# Antibody Fv substitutions against adenosylmethionine decarboxylase

The target is adenosylmethionine decarboxylase: MARIQAIIGLIKDCSLEKLENIALMEGMLEKAAKLMDLTLLKTVSHKFSPQGLTAVALLAESHIAIHTYPEENSIFVEVMSCGRGDAKKVLEFMENMLGGKAEIVLDKIIGGE

The starting Fv, numbered sequentially along each chain: VH: QVQLVQSGAEVKKPGASVKVSCKASGYTFTDYAIHWVRQAPGQGLEWMGYITEKYGKTKYNEKFRGKATMTSDTSASTAYMELSSLRSDDTAVYYCARPREGKMAWAYWGQGTTVTVSS VL: DIVMTQSPSTLSASVGDRVTITCKASQDVIDFLAWYQQKPGKAPKLLISDADDLESGVPSRFSGSGSGTEFTLTISSLQPDDFATYFCQQYMGNSHTFGQGTKLEIK

All structures and binding outcomes here are computed predictions, with no measurements behind them.

## Light-chain CDR3 and heavy-chain CDR2

Light-chain G93E replaces a glycine whose backbone hydrogen-bonds to target Lys18 and Met97. The calculation strongly disfavors it relative to the starting design. No reliable binding mode emerges; this close backbone approach may leave little room for a side chain.

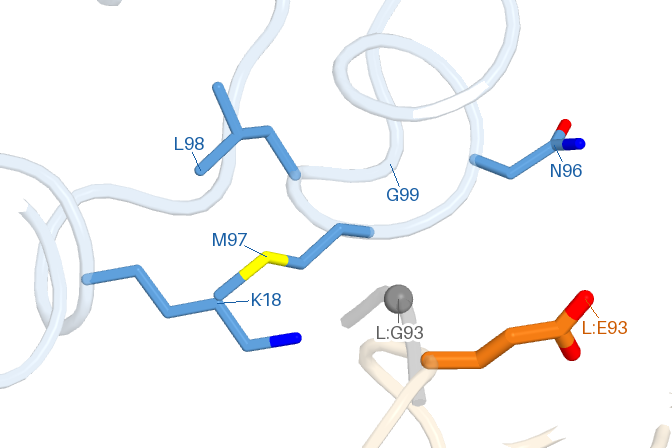
Light-chain G93E near target Lys18 and Met97, with the old residue gray, the new orange and the target's residues blue. Dashes in these pictures mark polar contacts in a single prediction; the text follows the consensus of the predictions, so the two can differ.

Heavy-chain T52F enlarges a threonine that rests against target Leu16. It is expected to enhance affinity and becomes the running best. Phenylalanine reaches both Leu16 and Glu20, suggesting that a ring covers this surface better. Among other shifts, light-chain His96 gains a hydrogen bond to target Glu17, while light-chain Gly93 loses its bond to target Met97.

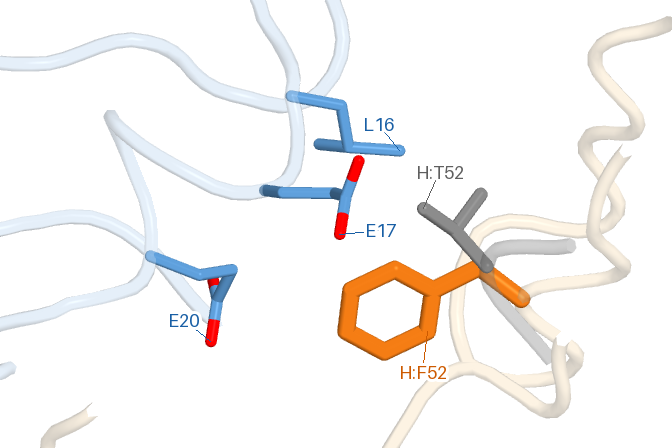
Heavy-chain T52F with target Leu16, Glu17 and Glu20.

Light-chain M92S shortens a methionine that lies against target Asn96 and Met97 and bonds through its backbone to Lys18. The change is predicted to be neutral and is not kept. Serine only grazes those residues, so the packing may be dispensable or offset by contacts gained elsewhere.

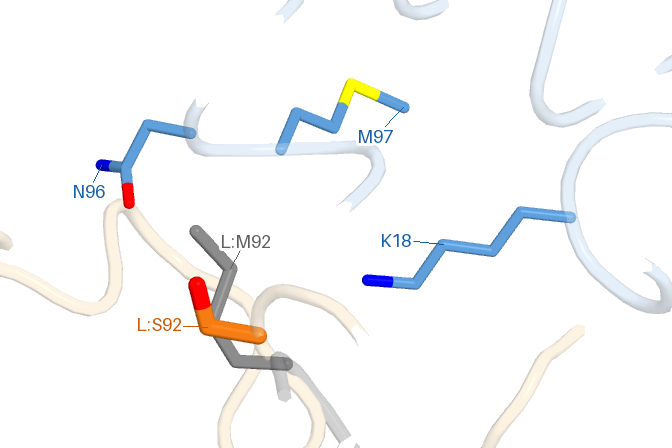
Light-chain M92S with target Lys18, Asn96 and Met97.

The next mutant combines heavy-chain F52I/K54F with light-chain I30T/Y91T. Heavy-chain Phe52 covers target Leu16 and Glu20, and heavy-chain Lys54 pairs with Glu20 and bonds to the Pro50 backbone; both light-chain residues make only marginal contact. The combination is disfavored. The pose shifts, both new heavy-chain residues miss Glu20, and heavy-chain Lys57 loses its hydrogen bonds. Any of these changes could contribute.

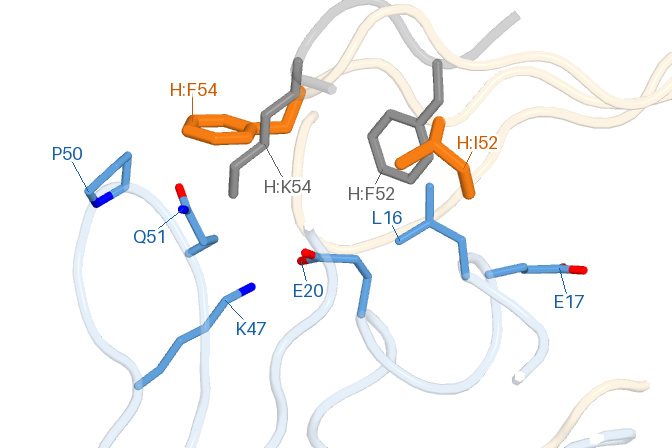
Heavy-chain F52I/K54F with target Leu16, Glu17, Glu20 and Pro50.

Heavy-chain Y55R replaces a tyrosine that nestles among target Leu16, Glu20, Gln51, Pro70 and Glu71 and hydrogen-bonds to Glu20. Affinity is expected to fall sharply. The complex cannot be modelled confidently; despite the nearby acids, a flexible cation probably cannot replace the ring's broad packing.

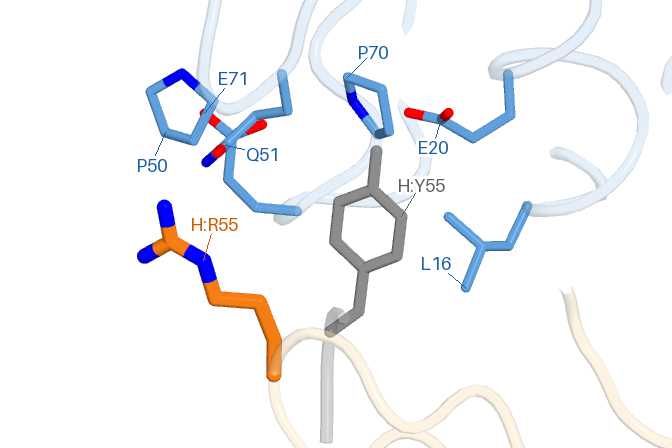
Heavy-chain Y55R laid onto the earlier pose, near target Leu16, Glu20 and Pro70.

## The CDR3 loops and the CDR-H2 flank

Heavy-chain K54N/G102M/K103T is paired with light-chain M92H. In that order, the old residues engage target Glu20 and Pro50, make a backbone bond to Asn21, brush Asn21, and contact Lys18, Asn96 and Met97. This mutant is predicted to be highly deleterious and has no dependable pose. Losing the Glu20 salt bridge is one possible cause among several.

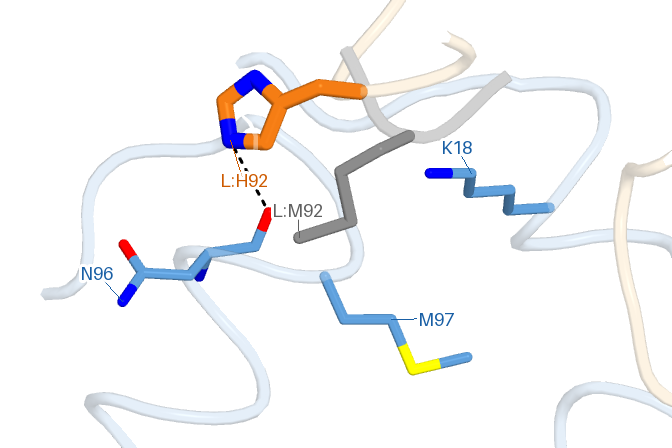
Light-chain M92H with target Lys18, Asn96 and Met97.

Light-chain H96K puts a positive charge where histidine hydrogen-bonds to target Glu17. It is strongly disfavored by the calculation. With no trustworthy pose, contacts cannot explain why an apparently complementary charge fares this way.

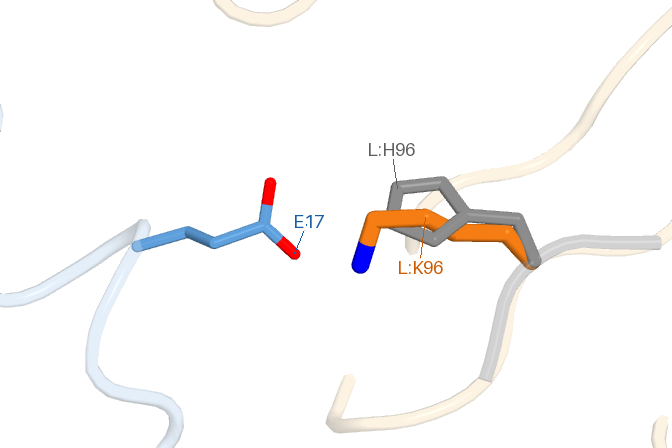
Light-chain H96K laid onto the earlier pose, beside target Glu17.

Heavy-chain K57R/K103R comes with light-chain D31L/G93R. Heavy-chain Lys57 touches target Leu16 and bonds to Asn73 and the Glu71 backbone, while light-chain Asp31 pairs with target Lys31. The other two skim target Asn21 and Lys18. A large reduction in affinity is predicted, with no settled binding mode. The removed acid or crowding at light-chain position 93 could be responsible.

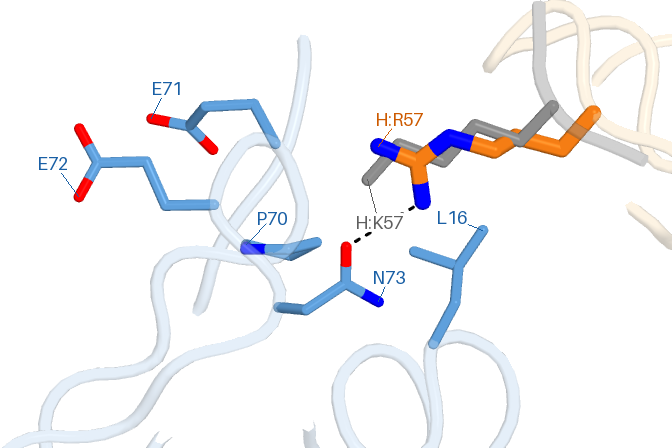
Heavy-chain K57R with target Leu16, Glu71 and Asn73.

Heavy-chain K57R/G102H and light-chain M92W/H96K alter residues that hydrogen-bond, respectively, to target Glu71 and Asn73, to Asn21, to Lys18 and to Glu17. The calculation disfavors the set. Yet the contacts persist, and light-chain Lys96 now forms a salt bridge with target Glu17. Lysine can apparently fit in this setting, and the contacts leave the decline unexplained.

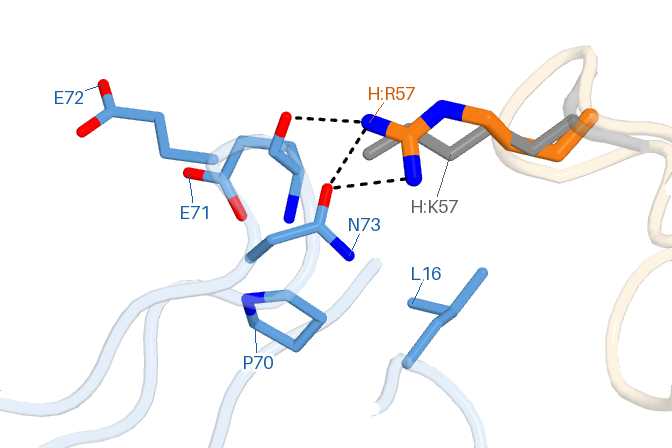
Heavy-chain K57R from this combination, near target Leu16, Glu71 and Asn73.

Heavy-chain K57R alone changes the lysine that meets target Leu16, Glu71 and Asn73. It is predicted to be deleterious. Arginine keeps those contacts, but light-chain His96 loses its bond to target Glu17, so the cost may be indirect.

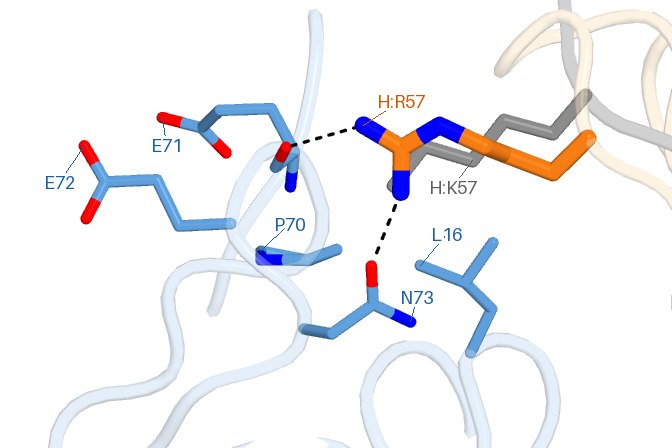
The single substitution heavy-chain K57R, with target Leu16, Glu71 and Asn73.

Heavy-chain K103Y replaces a lysine that scarcely reaches target Asn21. The substitution is expected to reduce affinity. Tyrosine gains a backbone hydrogen bond to Asn21, which does not account for the result.

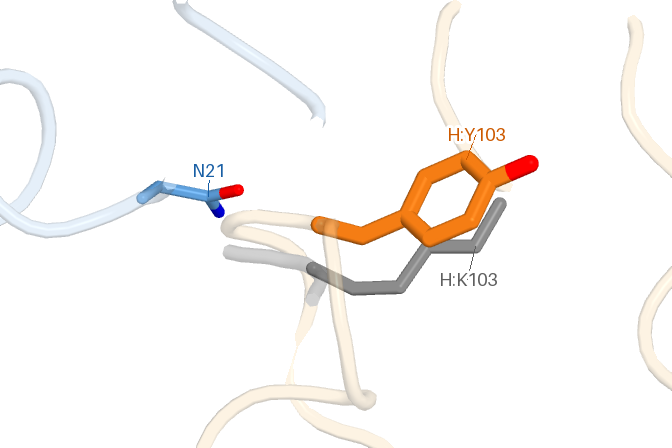
Heavy-chain K103Y beside target Asn21.

## Around target Glu17, Lys18 and Lys31

Heavy-chain F52W enlarges the ring lying over target Leu16 and Glu20. Predicted affinity is essentially unchanged, and phenylalanine stays. Tryptophan holds both contacts and adds Glu17, suggesting that the site accepts a larger aromatic without rewarding it.

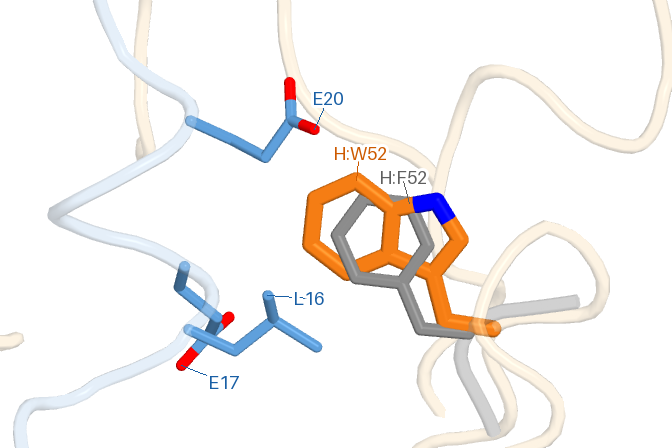
Heavy-chain F52W with target Leu16, Glu17 and Glu20.

Heavy-chain M104I introduces branching where methionine meets target Glu17 and Lys18. The calculation strongly favors it, and it joins T52F in the running best. Isoleucine keeps the same partners. Elsewhere, light-chain Gly93 regains its bond to target Met97 and light-chain Phe32 meets target Lys18, although some contacts lapse, including that of heavy-chain Phe52 with target Glu20. The stiffer side chain may help seat the neighboring loops.

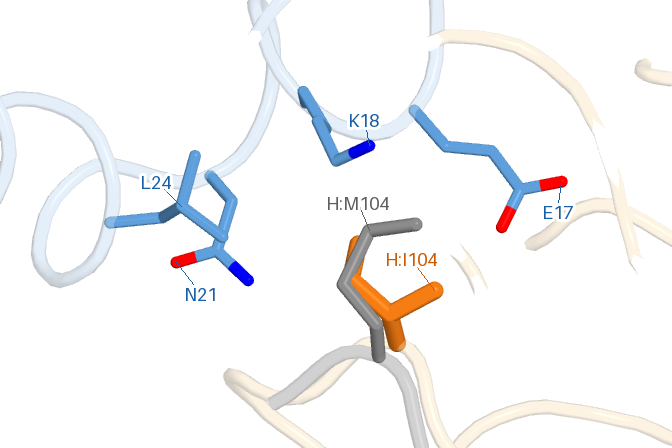
Heavy-chain M104I with target Glu17, Lys18, Asn21 and Leu24.

Heavy-chain I104M restores methionine against target Glu17 and Lys18, alongside light-chain I30D/F32E/M92F. The old light-chain residues all touch target Met97 and respectively reach Lys31, Lys18 with Leu24, and Asn96. Predicted to be beneficial, all four substitutions enter the running best.

Light-chain Asp30 and Glu32 form salt bridges with target Lys31 and Lys18, respectively. Light-chain Phe92 preserves the earlier packing, and heavy-chain Met104 adds target Leu24. Matching acids to lysines plausibly helps, though no substitution can be credited separately.

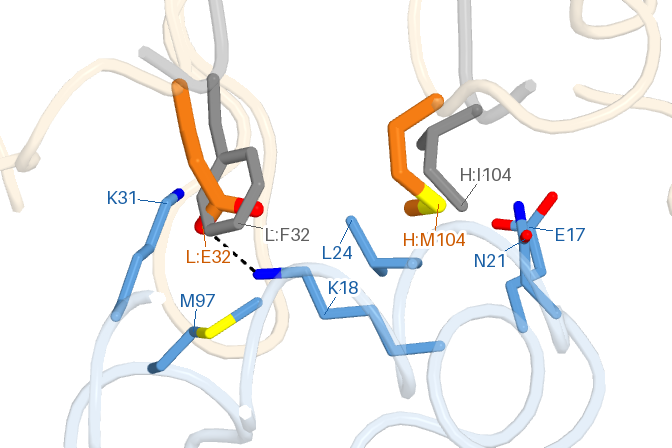
Heavy-chain I104M and light-chain F32E with target Glu17, Lys18, Leu24 and Met97.

## The light-chain rim and the target Leu16 patch

Heavy-chain P99S accompanies light-chain D30V/D52T/N94Q. The proline grazes target Glu17; in the light chain, Asp30 pairs with target Lys31, Asp52 has no stable partner, and Asn94 touches target Ser15. The mutant is predicted to be neutral and is set aside. Valine gives up the salt bridge, while glutamine bonds to the backbones of target Asp13 and Gly99, so losses and gains may cancel.

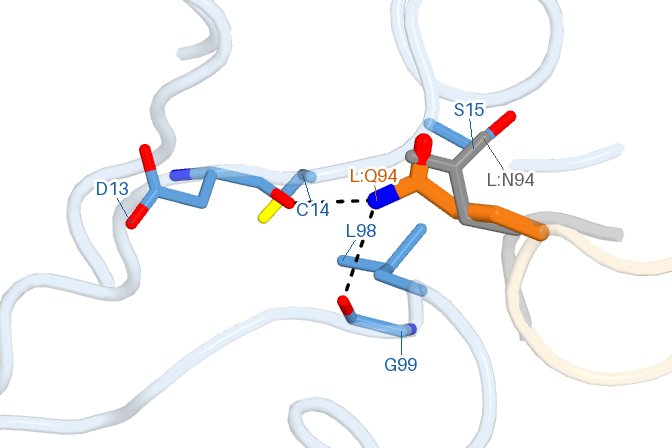
Light-chain N94Q with target Asp13, Cys14, Ser15 and Gly99.

Heavy-chain K57A is combined with light-chain Y91T/F92S/G93R. The lysine bonds to target Glu71 and Asn73, while the light-chain stretch makes backbone bonds to target Lys18 and Met97 and covers Asn96. Affinity is expected to drop substantially. Those hydrogen bonds disappear, and new ones from light-chain Ser92 to target Lys18 and light-chain Arg93 to target Asn96 apparently cannot compensate.

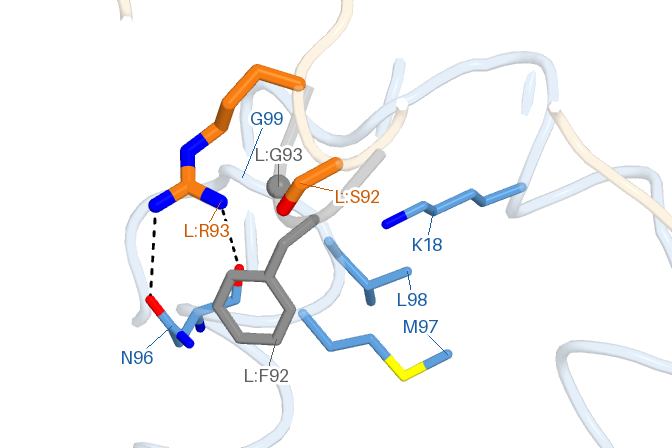
Light-chain F92S/G93R with target Lys18, Asn96 and Met97.

Heavy-chain F52I removes the ring that now spans target Leu16, Glu17 and Glu20. The calculation disfavors it heavily. Isoleucine retains Leu16 and Glu17 but misses Glu20. Taken with the threonine and tryptophan results, this suggests that a broad aromatic face matters more than hydrophobicity alone.

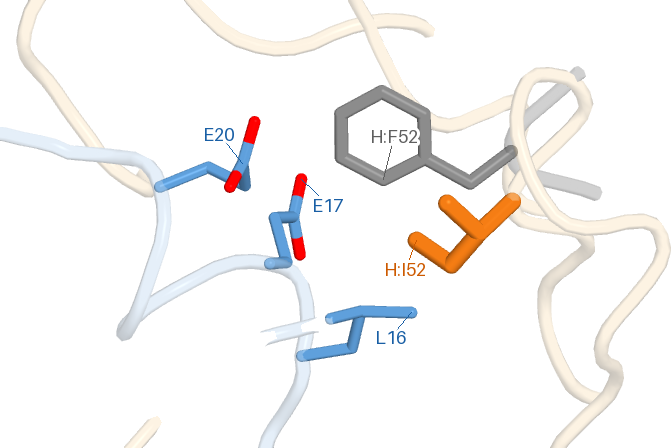
Heavy-chain F52I with target Leu16, Glu17 and Glu20.

## The whole interface

The overall best carries heavy-chain T52F and light-chain I30D/F32E/M92F. The calculation strongly favors it over the start and models its interface confidently.

Its sequence is: VH: QVQLVQSGAEVKKPGASVKVSCKASGYTFTDYAIHWVRQAPGQGLEWMGYIFEKYGKTKYNEKFRGKATMTSDTSASTAYMELSSLRSDDTAVYYCARPREGKMAWAYWGQGTTVTVSS VL: DIVMTQSPSTLSASVGDRVTITCKASQDVDDELAWYQQKPGKAPKLLISDADDLESGVPSRFSGSGSGTEFTLTISSLQPDDFATYFCQQYFGNSHTFGQGTKLEIK

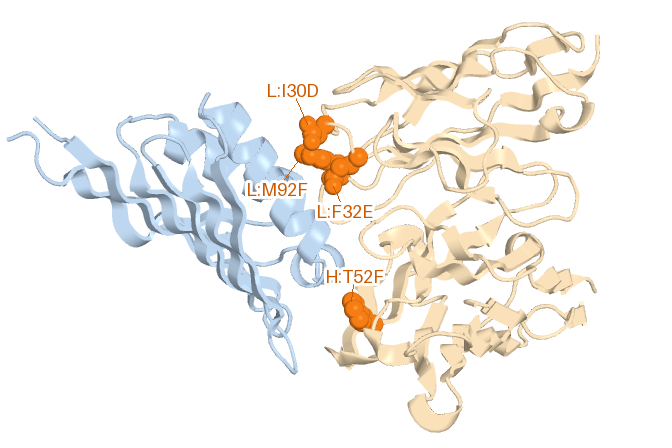
The final complex, with the target pale blue, the binder pale orange and side chains that differ from the start as orange spheres.

On the heavy chain, the predictions favor aromatics over target Leu16 and Glu20: phenylalanine or tryptophan at 52 and tyrosine at 55. Lysine is preferred to arginine at 57, and Lys54 supplies a salt bridge, though it is never varied alone. Position 104 suits a hydrophobic residue; isoleucine beats methionine in the direct comparison but is untested with the final light chain.

On the light chain, the favored design presents acids at 30 to 32 to target Lys31 and Lys18, an arrangement supported only by combined substitutions. The predictions favor keeping Gly93 for its close backbone approach and His96 near target Glu17, while position 92 appears more tolerant. They argue against long charged side chains at light-chain 93 and against heavy-chain Ile52, Arg55 and Tyr103. An added hydrogen bond or complementary charge is not by itself enough to raise predicted affinity.